The target is an acyltransferase from Salinibacter ruber: MRLHKINIPKNPWKISIGDNTYIDDQTVLLATGKKSDNFKIKIGSRCGFNRFTMIDAAERVKIEDEVRVGPLCYITDHDHGNQIGQPVHAQSLVCEPVHIGKDVWVGAGTTILKGVEIGDKSVVGAGAVVTESIPAASIVAGVPARVIGKRK

The starting design is a 90-residue minibinder: SDDEDDYDNVKVIDFSKVLEKLAKKALGKDYKKMSEKEFKKKLEKHVDEMAREVIKESYPEYTDKDIKEKPNLVELMRKLIKNHFRRLLQ

Co-folded model of the target and the binder:
């Protein structure tokens, strides 16, 4: 068994990773979408990404320093349009950037959807589905995720 | 639509196999027996050339000119090389 299988299927030059960031086996970093001068995936320093986590960016996913992401997470900045009158698969992508602040802990099996900003120092409980932005220093959990406490 | 969004062009990059071969070539067959300090020093000496070779193996469509014009690609591959060997030396 290989110890590190990191999958970067497309556009690797659109991905930036800071110093001392750890990326574990079977992590997928997928950069797609329209041409842009900016990075599609920008990951800070001293972060950790556990096994089987996927970042799926069409416009921009920015992850600040000191972020820890558990295994089996899915982070995306896009969805298909869903207007009545056309099949969903025929509609263009709707992109809204994702931003994960400094010193955030993302529990295993979490989904983070387009347009979400997670404030610095927040904790996202395992198995959460984050559909809305989270204030700094919050503890959130559930599907959809709700604030259940404060850090400290 | 951008041609690079075609699912037929999705690539799986197995860095561990490529990096094992390159490490033996650049650092010697017994590189896993080096101290952490010796390995880190020797890796830093060779990592840029290893990064270019990984890019060529993983993305054979890129020429030397393409790689030169995308300096962040080499920087990314340097980080991924260091990430790979960080676990093997523990």
């Amino acid at each position: 068994m290989r110890l590190h299988k990191i999958n970067i299927p497309k556009n690797p030059w659109k991905i930036s990773i800071g110093d001392n960031t750890y990326i574990d086996d079977q992590t997928v970093l997928l950069a797609t979408g329209k041409k842009s001068d900016n990075f599609k995936i920008k990951i800070g320093s001293r972060c950790g990404f556990n096994r089987f986590t996927m970042i799926d960016a069409a416009e921009r996913v920015k992850i600040e320093d000191e972020v820890r992401v558990g295994p089996l997470c899915y982070i995306t900045d896009h969805d298909h349009g869903n207007q009545i009158g056309q099949p969903v698969h025929a509609q263009s992508l709707v992109c809204e950037p994702v931003h994960i602040g400094k010193d955030v802990w993302v529990g295993a099996g979490t989904t983070i959807l387009k347009g979400v900003e997670i404030g610095d120092k927040s904790v996202v409980g395992a198995g959460a589905v984050v559909t809305e932005s989270i204030p700094a220093a919050s503890i959130v959990a559930g599907v959809p995720a709700r604030v259940i406490g404060k850090r400290k | 639509s951008d041609d690079e969004d075609d699912y037929d062009n999705v690539k799986v990059i197995d860095f561990s196999k490529v990096l094992e071969k390159l490490a033996k070539k650049a650092l010697g067959k017994d590189y896993k027996k080096m101290s952490e300090k010796e390995f880190k020093k020797k890796l830093e000496k060779h990592v840029d050339e290893m990064a270019r070779e990984v890019i060529k193996e993983s993305y054979p469509e890129y020429t030397d000119k393409d790689i030169k014009e995308k300096p962040n690609l080499v920087e990314l591959m340097r980080k991924l090389i260091k990430n790979h060997f960080r676990r093997l030396l523990q």

The site lies on the strands and loops near the target's N terminus. Below, target residues are labelled as such, and all others belong to the binder. At the start, binder helix 4 lays L73, L76 and L80 across a nonpolar surface formed by target I8, P12, I15 and I17, while K79 pairs with target D19. E4, Y62, K70 and N72 surround target W13, and D14 and F15 rest against target K5 and I6. All structures are computed, as is every verdict on whether a mutation strengthens, weakens or maintains binding; nothing is measured.

L76Y+K79I ranks worse than the starting design, which remains the incumbent, or best so far. In helix 4, L76 sits among target P12, I15 and I17, and K79 bonds to the backbone of target I17 and forms a salt bridge with target D19. The variant cannot be placed reliably on the target. Tyrosine may fit the leucine's space poorly, and isoleucine cannot supply the charge, but the two effects are not separated.

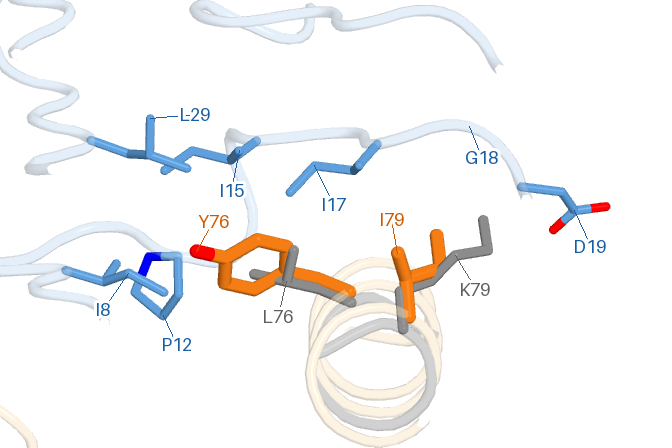
L76Y+K79I is shown with target P12, I15, I17 and D19, with old side chains gray, new ones orange and target residues blue. Here and below, any dashes link polar atoms that lie close in one sampled model; the text counts only contacts that most of the models share.

H84E is predicted to be beneficial and becomes the incumbent. The helix 4 histidine only leans on target H4, whereas glutamate, a good acceptor, adds a hydrogen bond to it. The binder also shifts: K11 and I13 pair their backbones with target I8 and I6, while N72 and N83 give up bonds to the backbones of target W13 and I23. The benefit may owe as much to this strand-like pairing as to the new side chain bond.

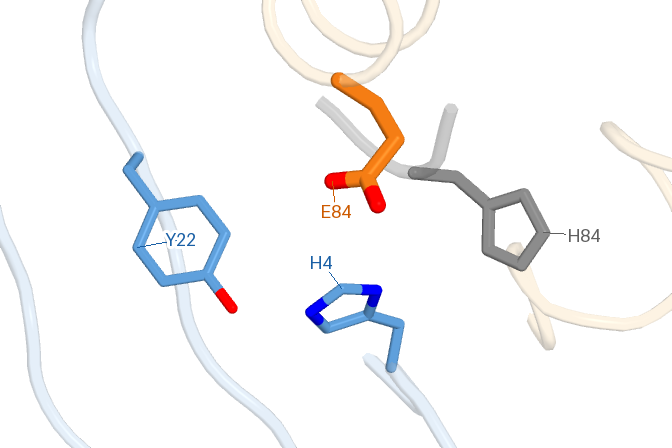
H84E is shown beside target H4 and Y22.

K70L+N83Q ranks far worse and is dropped. In the incumbent, loop residue K70 lies against target W13, and N83 in helix 4 hydrogen bonds to the backbone of target G18, N20 and T21. No dependable complex emerges for the variant. Glutamine retains the amide but may be too long for this loop, although K70L could also contribute.

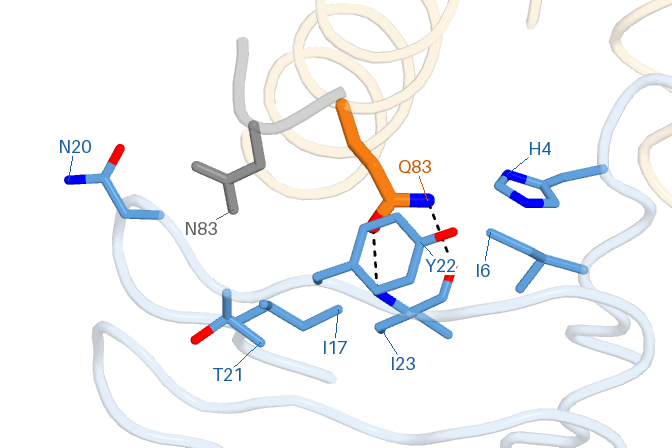
N83Q is shown with target I17, N20, T21, Y22 and I23.

The predicted effect of K11H+S16D is positive, and both loop mutations are carried forward. Backbone pairing at position 11 moves from target I8 to target P9. S16 touches only target L3, whereas aspartate contacts target M1, L3 and H4 and bonds to the backbone of target H4, plausibly securing the end of the target chain. D2 also gains a salt bridge with target K34. Neither mutation can be credited alone.

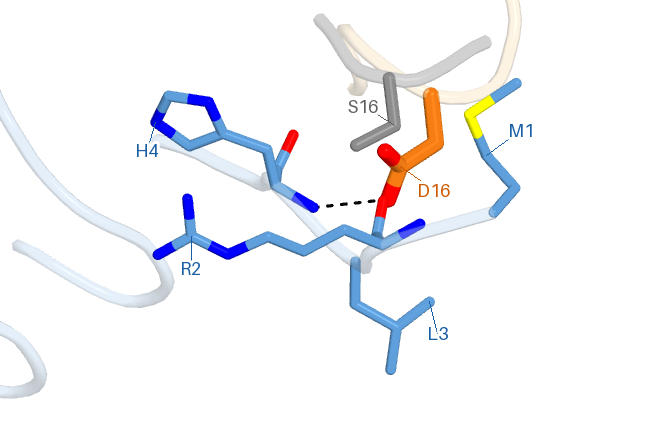
S16D is shown with target M1, R2, L3 and H4.

E4D+N83L is expected to hurt greatly and is discarded. E4, in the N-terminal loop, forms salt bridges with target K14 and K40 and bonds to the backbone of target G33 and S36. The shorter aspartate merely grazes the target, suggesting that charge is insufficient without reach. Leucine at 83 touches target T21 and Y22, but has no amide to maintain the bonds to target N20 and T21.

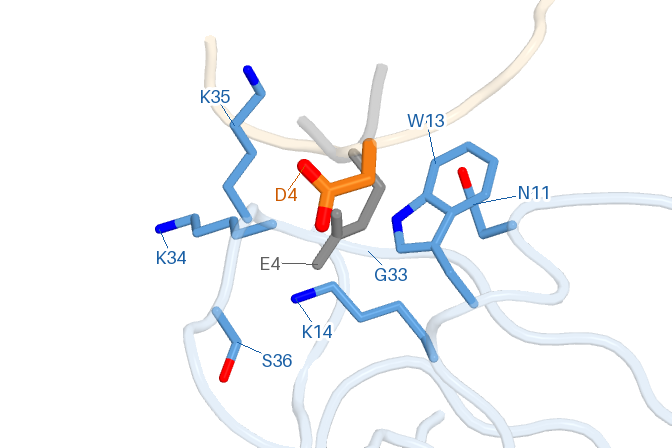
E4D is shown among target N11, W13, K14 and G33 to S36.

Y7K+V54M+K70H+E84H ranks better and takes over as the incumbent. Loop position 7 loses its backbone bond to target K10, position 54 in helix 2 has no lasting target contact either way, and H70 lies against target W13 as lysine did. The restored H84 only brushes target H4. These local changes do not explain the gain. It may arise elsewhere, as the backbones of D5 and H11 acquire bonds to target N11 and I8.

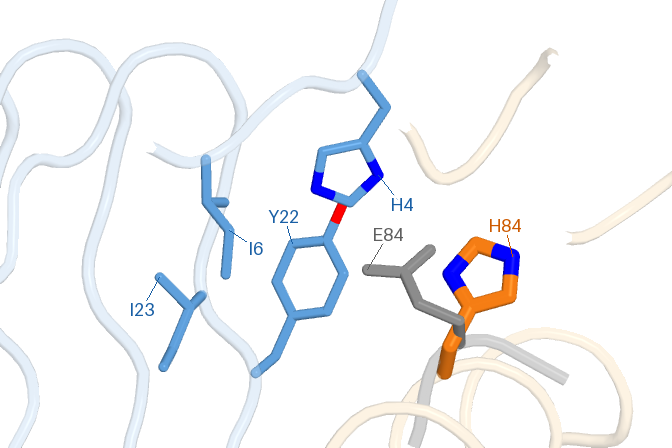
E84H is shown with target H4, I6, Y22 and I23.

Y62M+L73V is predicted to be strongly deleterious, so the incumbent stands. Loop position 62 still touches target W13, and position 73 in helix 4 still touches target P12 and W13. However, H11 loses its bonds to target I8 and P9, and D5 its backbone bond to target N11. Removing an aromatic ring and shortening a leucine may loosen the fit around the tryptophan even though the partners stay the same.

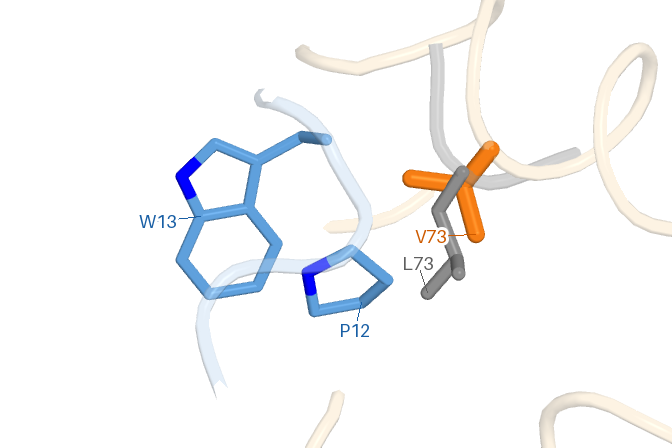
L73V is shown against target P12 and W13.

E20K+E53D is expected to help, and both mutations are kept. The positions lie in helices 1 and 2, and neither engages the target consistently before or after. Elsewhere, H84 settles against target Y22 and I23 and bonds to the latter's backbone, while K79 loses some packing. Any effect is presumably indirect, and the contacts do not reveal its cause.

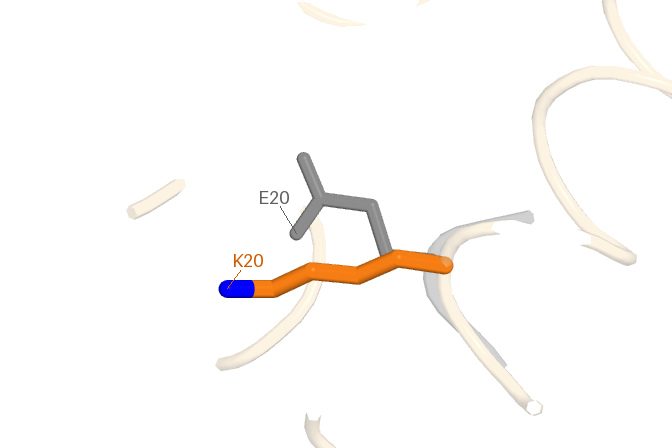
E20K is shown with no target residue near enough to draw.

D3N+D16F+Y59W+N83L ranks far below the incumbent. Each original residue makes polar contacts: D3 a salt bridge with target K10, D16 bonds to the backbone of target L3 and H4, Y59 a bond to that of target I8, and N83 bonds to that of target G18, N20 and T21. The variant has no trustworthy placement. Losing the charge at 3 and putting larger, less polar groups at the other positions probably disrupts several anchors together.

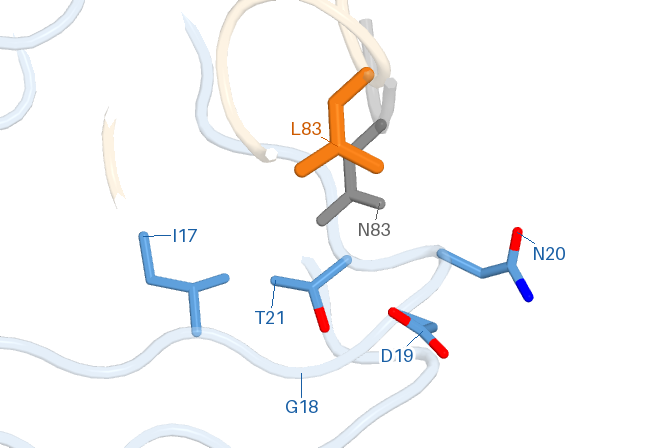
N83L is shown beside target I17 to T21.

For L76K+K79E, the predicted effect is strongly negative, and the pair is rejected. L76 occupies the nonpolar patch of target P12, I15 and I17, and K79 pairs with target D19. How the variant would sit is uncertain, but chemistry suggests two penalties: lysine brings a charge into a hydrophobic contact, and glutamate faces another acid.

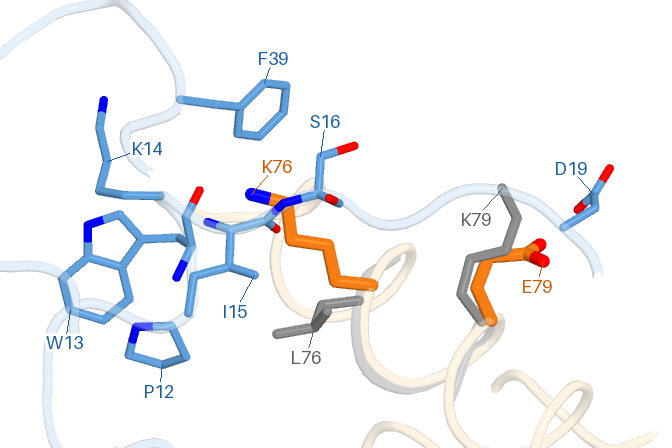
L76K+K79E is laid onto the incumbent's pose near target P12, W13, I15 and D19.

L76S+H84Q ranks far worse and is not retained. Serine bonds to the backbone of target I15 but gives up leucine's contacts with the nonpolar patch. Glutamine preserves much of what H84 does, touching target Y22 and bonding to the backbone of target I23. Lost hydrophobic packing at 76 is therefore the likelier cause, though it is not isolated.

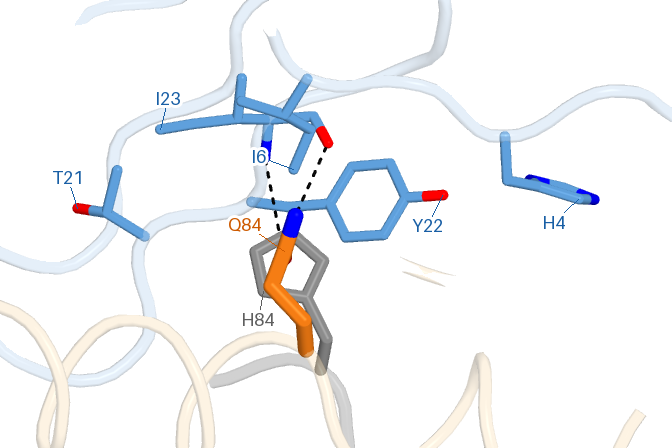
H84Q is shown with target H4, I6, T21, Y22 and I23.

D2E+D5I+Y59H+L73A is expected to hurt severely, leaving the incumbent in place. Position 2 leaves target K34, and isoleucine at 5 forfeits the hydrogen bonds to target N11. Histidine at 59 bonds to the backbone of target P9 and K10 instead of target I8. Alanine at 73 still meets target P12 and W13, with less surface to offer. I13 also loses its pairing with target I6, suggesting that the disturbance spreads along the interface.

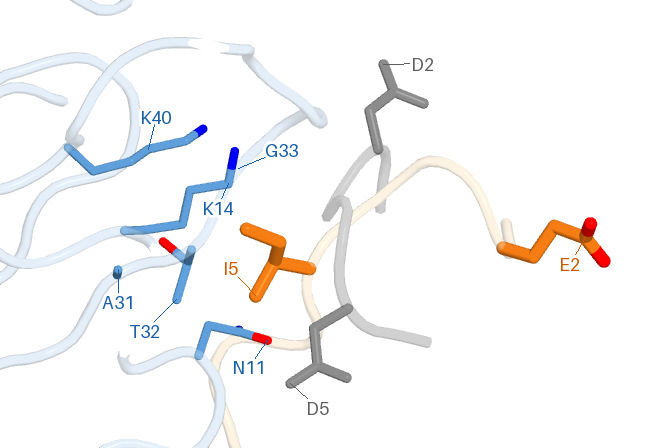
D2E+D5I is shown near target N11, K14, T32 and G33, with the old binder laid onto the new pose.

E4N+N9M+Y59L+L80N is predicted to be highly deleterious and is set aside. In the incumbent, E4 hydrogen bonds to target W13, N9 scarcely reaches target P9, Y59 links target I8 and P12, and L80 covers target I17. The variant finds no well-defined position. Leucine lacks the tyrosine's hydroxyl and asparagine is a poor partner for isoleucine, so the mutations at 59 and 80 are plausible contributors.

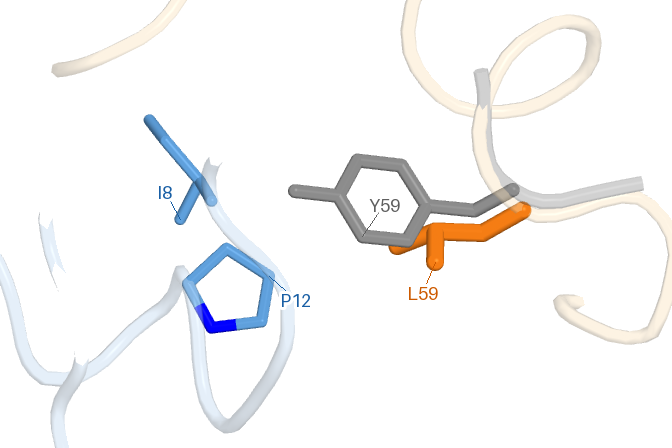
Y59L is laid onto the incumbent's pose beside target I8 and P12.

H11Q+D14Q ranks worse, and the incumbent is unchanged. H11 bonds to the backbone of target I8 and P9, whereas glutamine makes no persistent contact. Position 14, in strand 1, stays against target K5 but loses a negative charge beside that lysine. Either change could weaken the predicted hold on this edge of the target.

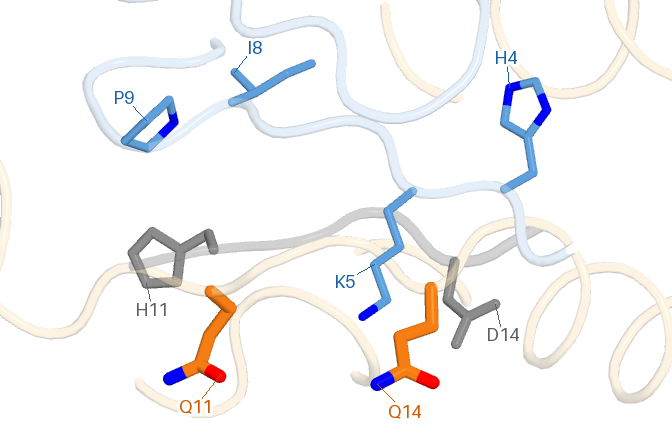
H11Q+D14Q is shown with target H4, K5, I8 and P9.

F85S is predicted to be neutral and is not adopted. Neither residue at this helix 4 position holds a contact with the target. Backbone bonds from D5 to target N11 and from H11 to target I8 disappear while E4 gains contacts with target G33, K34 and K40, so the N-terminal region seems able to trade some interactions at little cost.

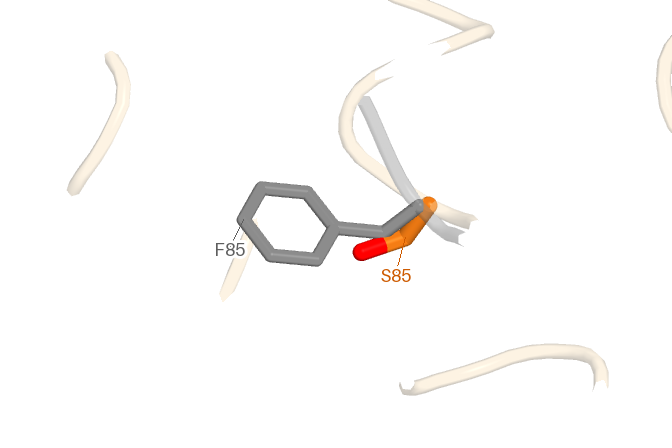
F85S is shown with no target residue in drawing range.

L22A ranks about level with the incumbent and is not carried forward. Leucine and alanine alike make no stable target contact from helix 1, which is consistent with the lack of effect.

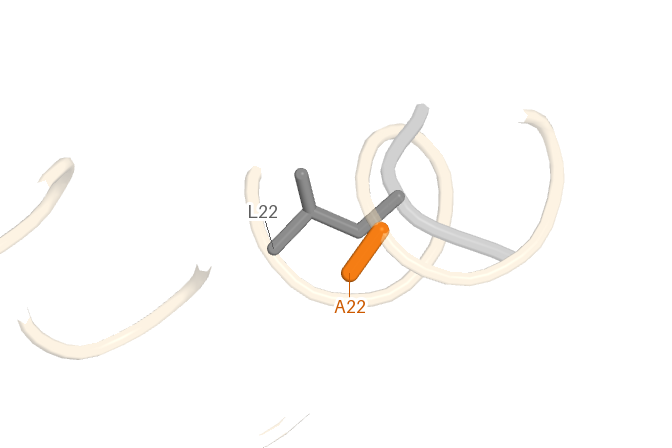
L22A is shown with no target residue close enough to include.

The best design overall ranks far better than the start and has a confidently predicted interface. It carries Y7K+K11H+S16D+E20K+E53D+V54M+K70H, with position 84 back at histidine.

Its sequence is: SDDEDDKDNVHVIDFDKVLKKLAKKALGKDYKKMSEKEFKKKLEKHVDEMARDMIKESYPEYTDKDIKEHPNLVELMRKLIKNHFRRLLQ

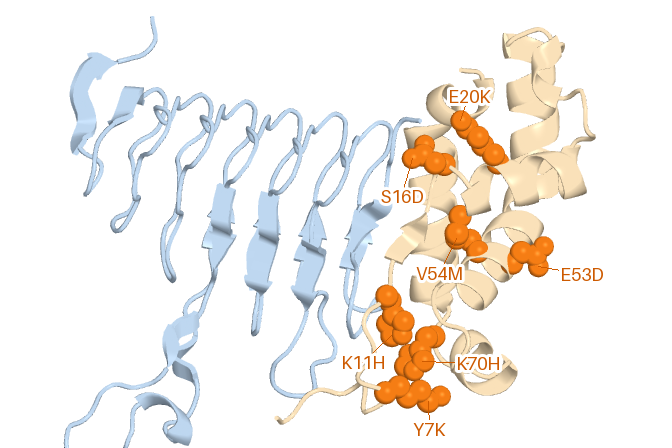
The whole final complex is shown with the target pale blue, the binder pale orange and side chains that differ from the start as orange spheres.

The predictions favor a binder with a hydrophobic center and polar anchors around it. In helix 4, leucines at 73, 76 and 80 cover target P12, W13, I15 and I17, and the rings of Y62 and H70 flank target W13. Around this center, the favored residues are a lysine at 79 opposite target D19, an asparagine at 83 for the backbone of target G18, N20 and T21, and a tyrosine at 59 for that of target I8. Position 84 accommodates glutamate or histidine, depending on context.

Along the target's N-terminal stretch, the models favor backbone pairing from H11, I13 and F15 to target I8, I6 and H4, followed by an aspartate at 16. Acidic residues at 2 to 5 suit the lysine-rich loops around target K10 and K34.

The mutations to avoid are those that shrink the central leucines or make them polar, remove the positive charge at 79, replace N83 or Y59, or alter the acidic tip. All of these occur only in combinations, so their individual costs are inferred.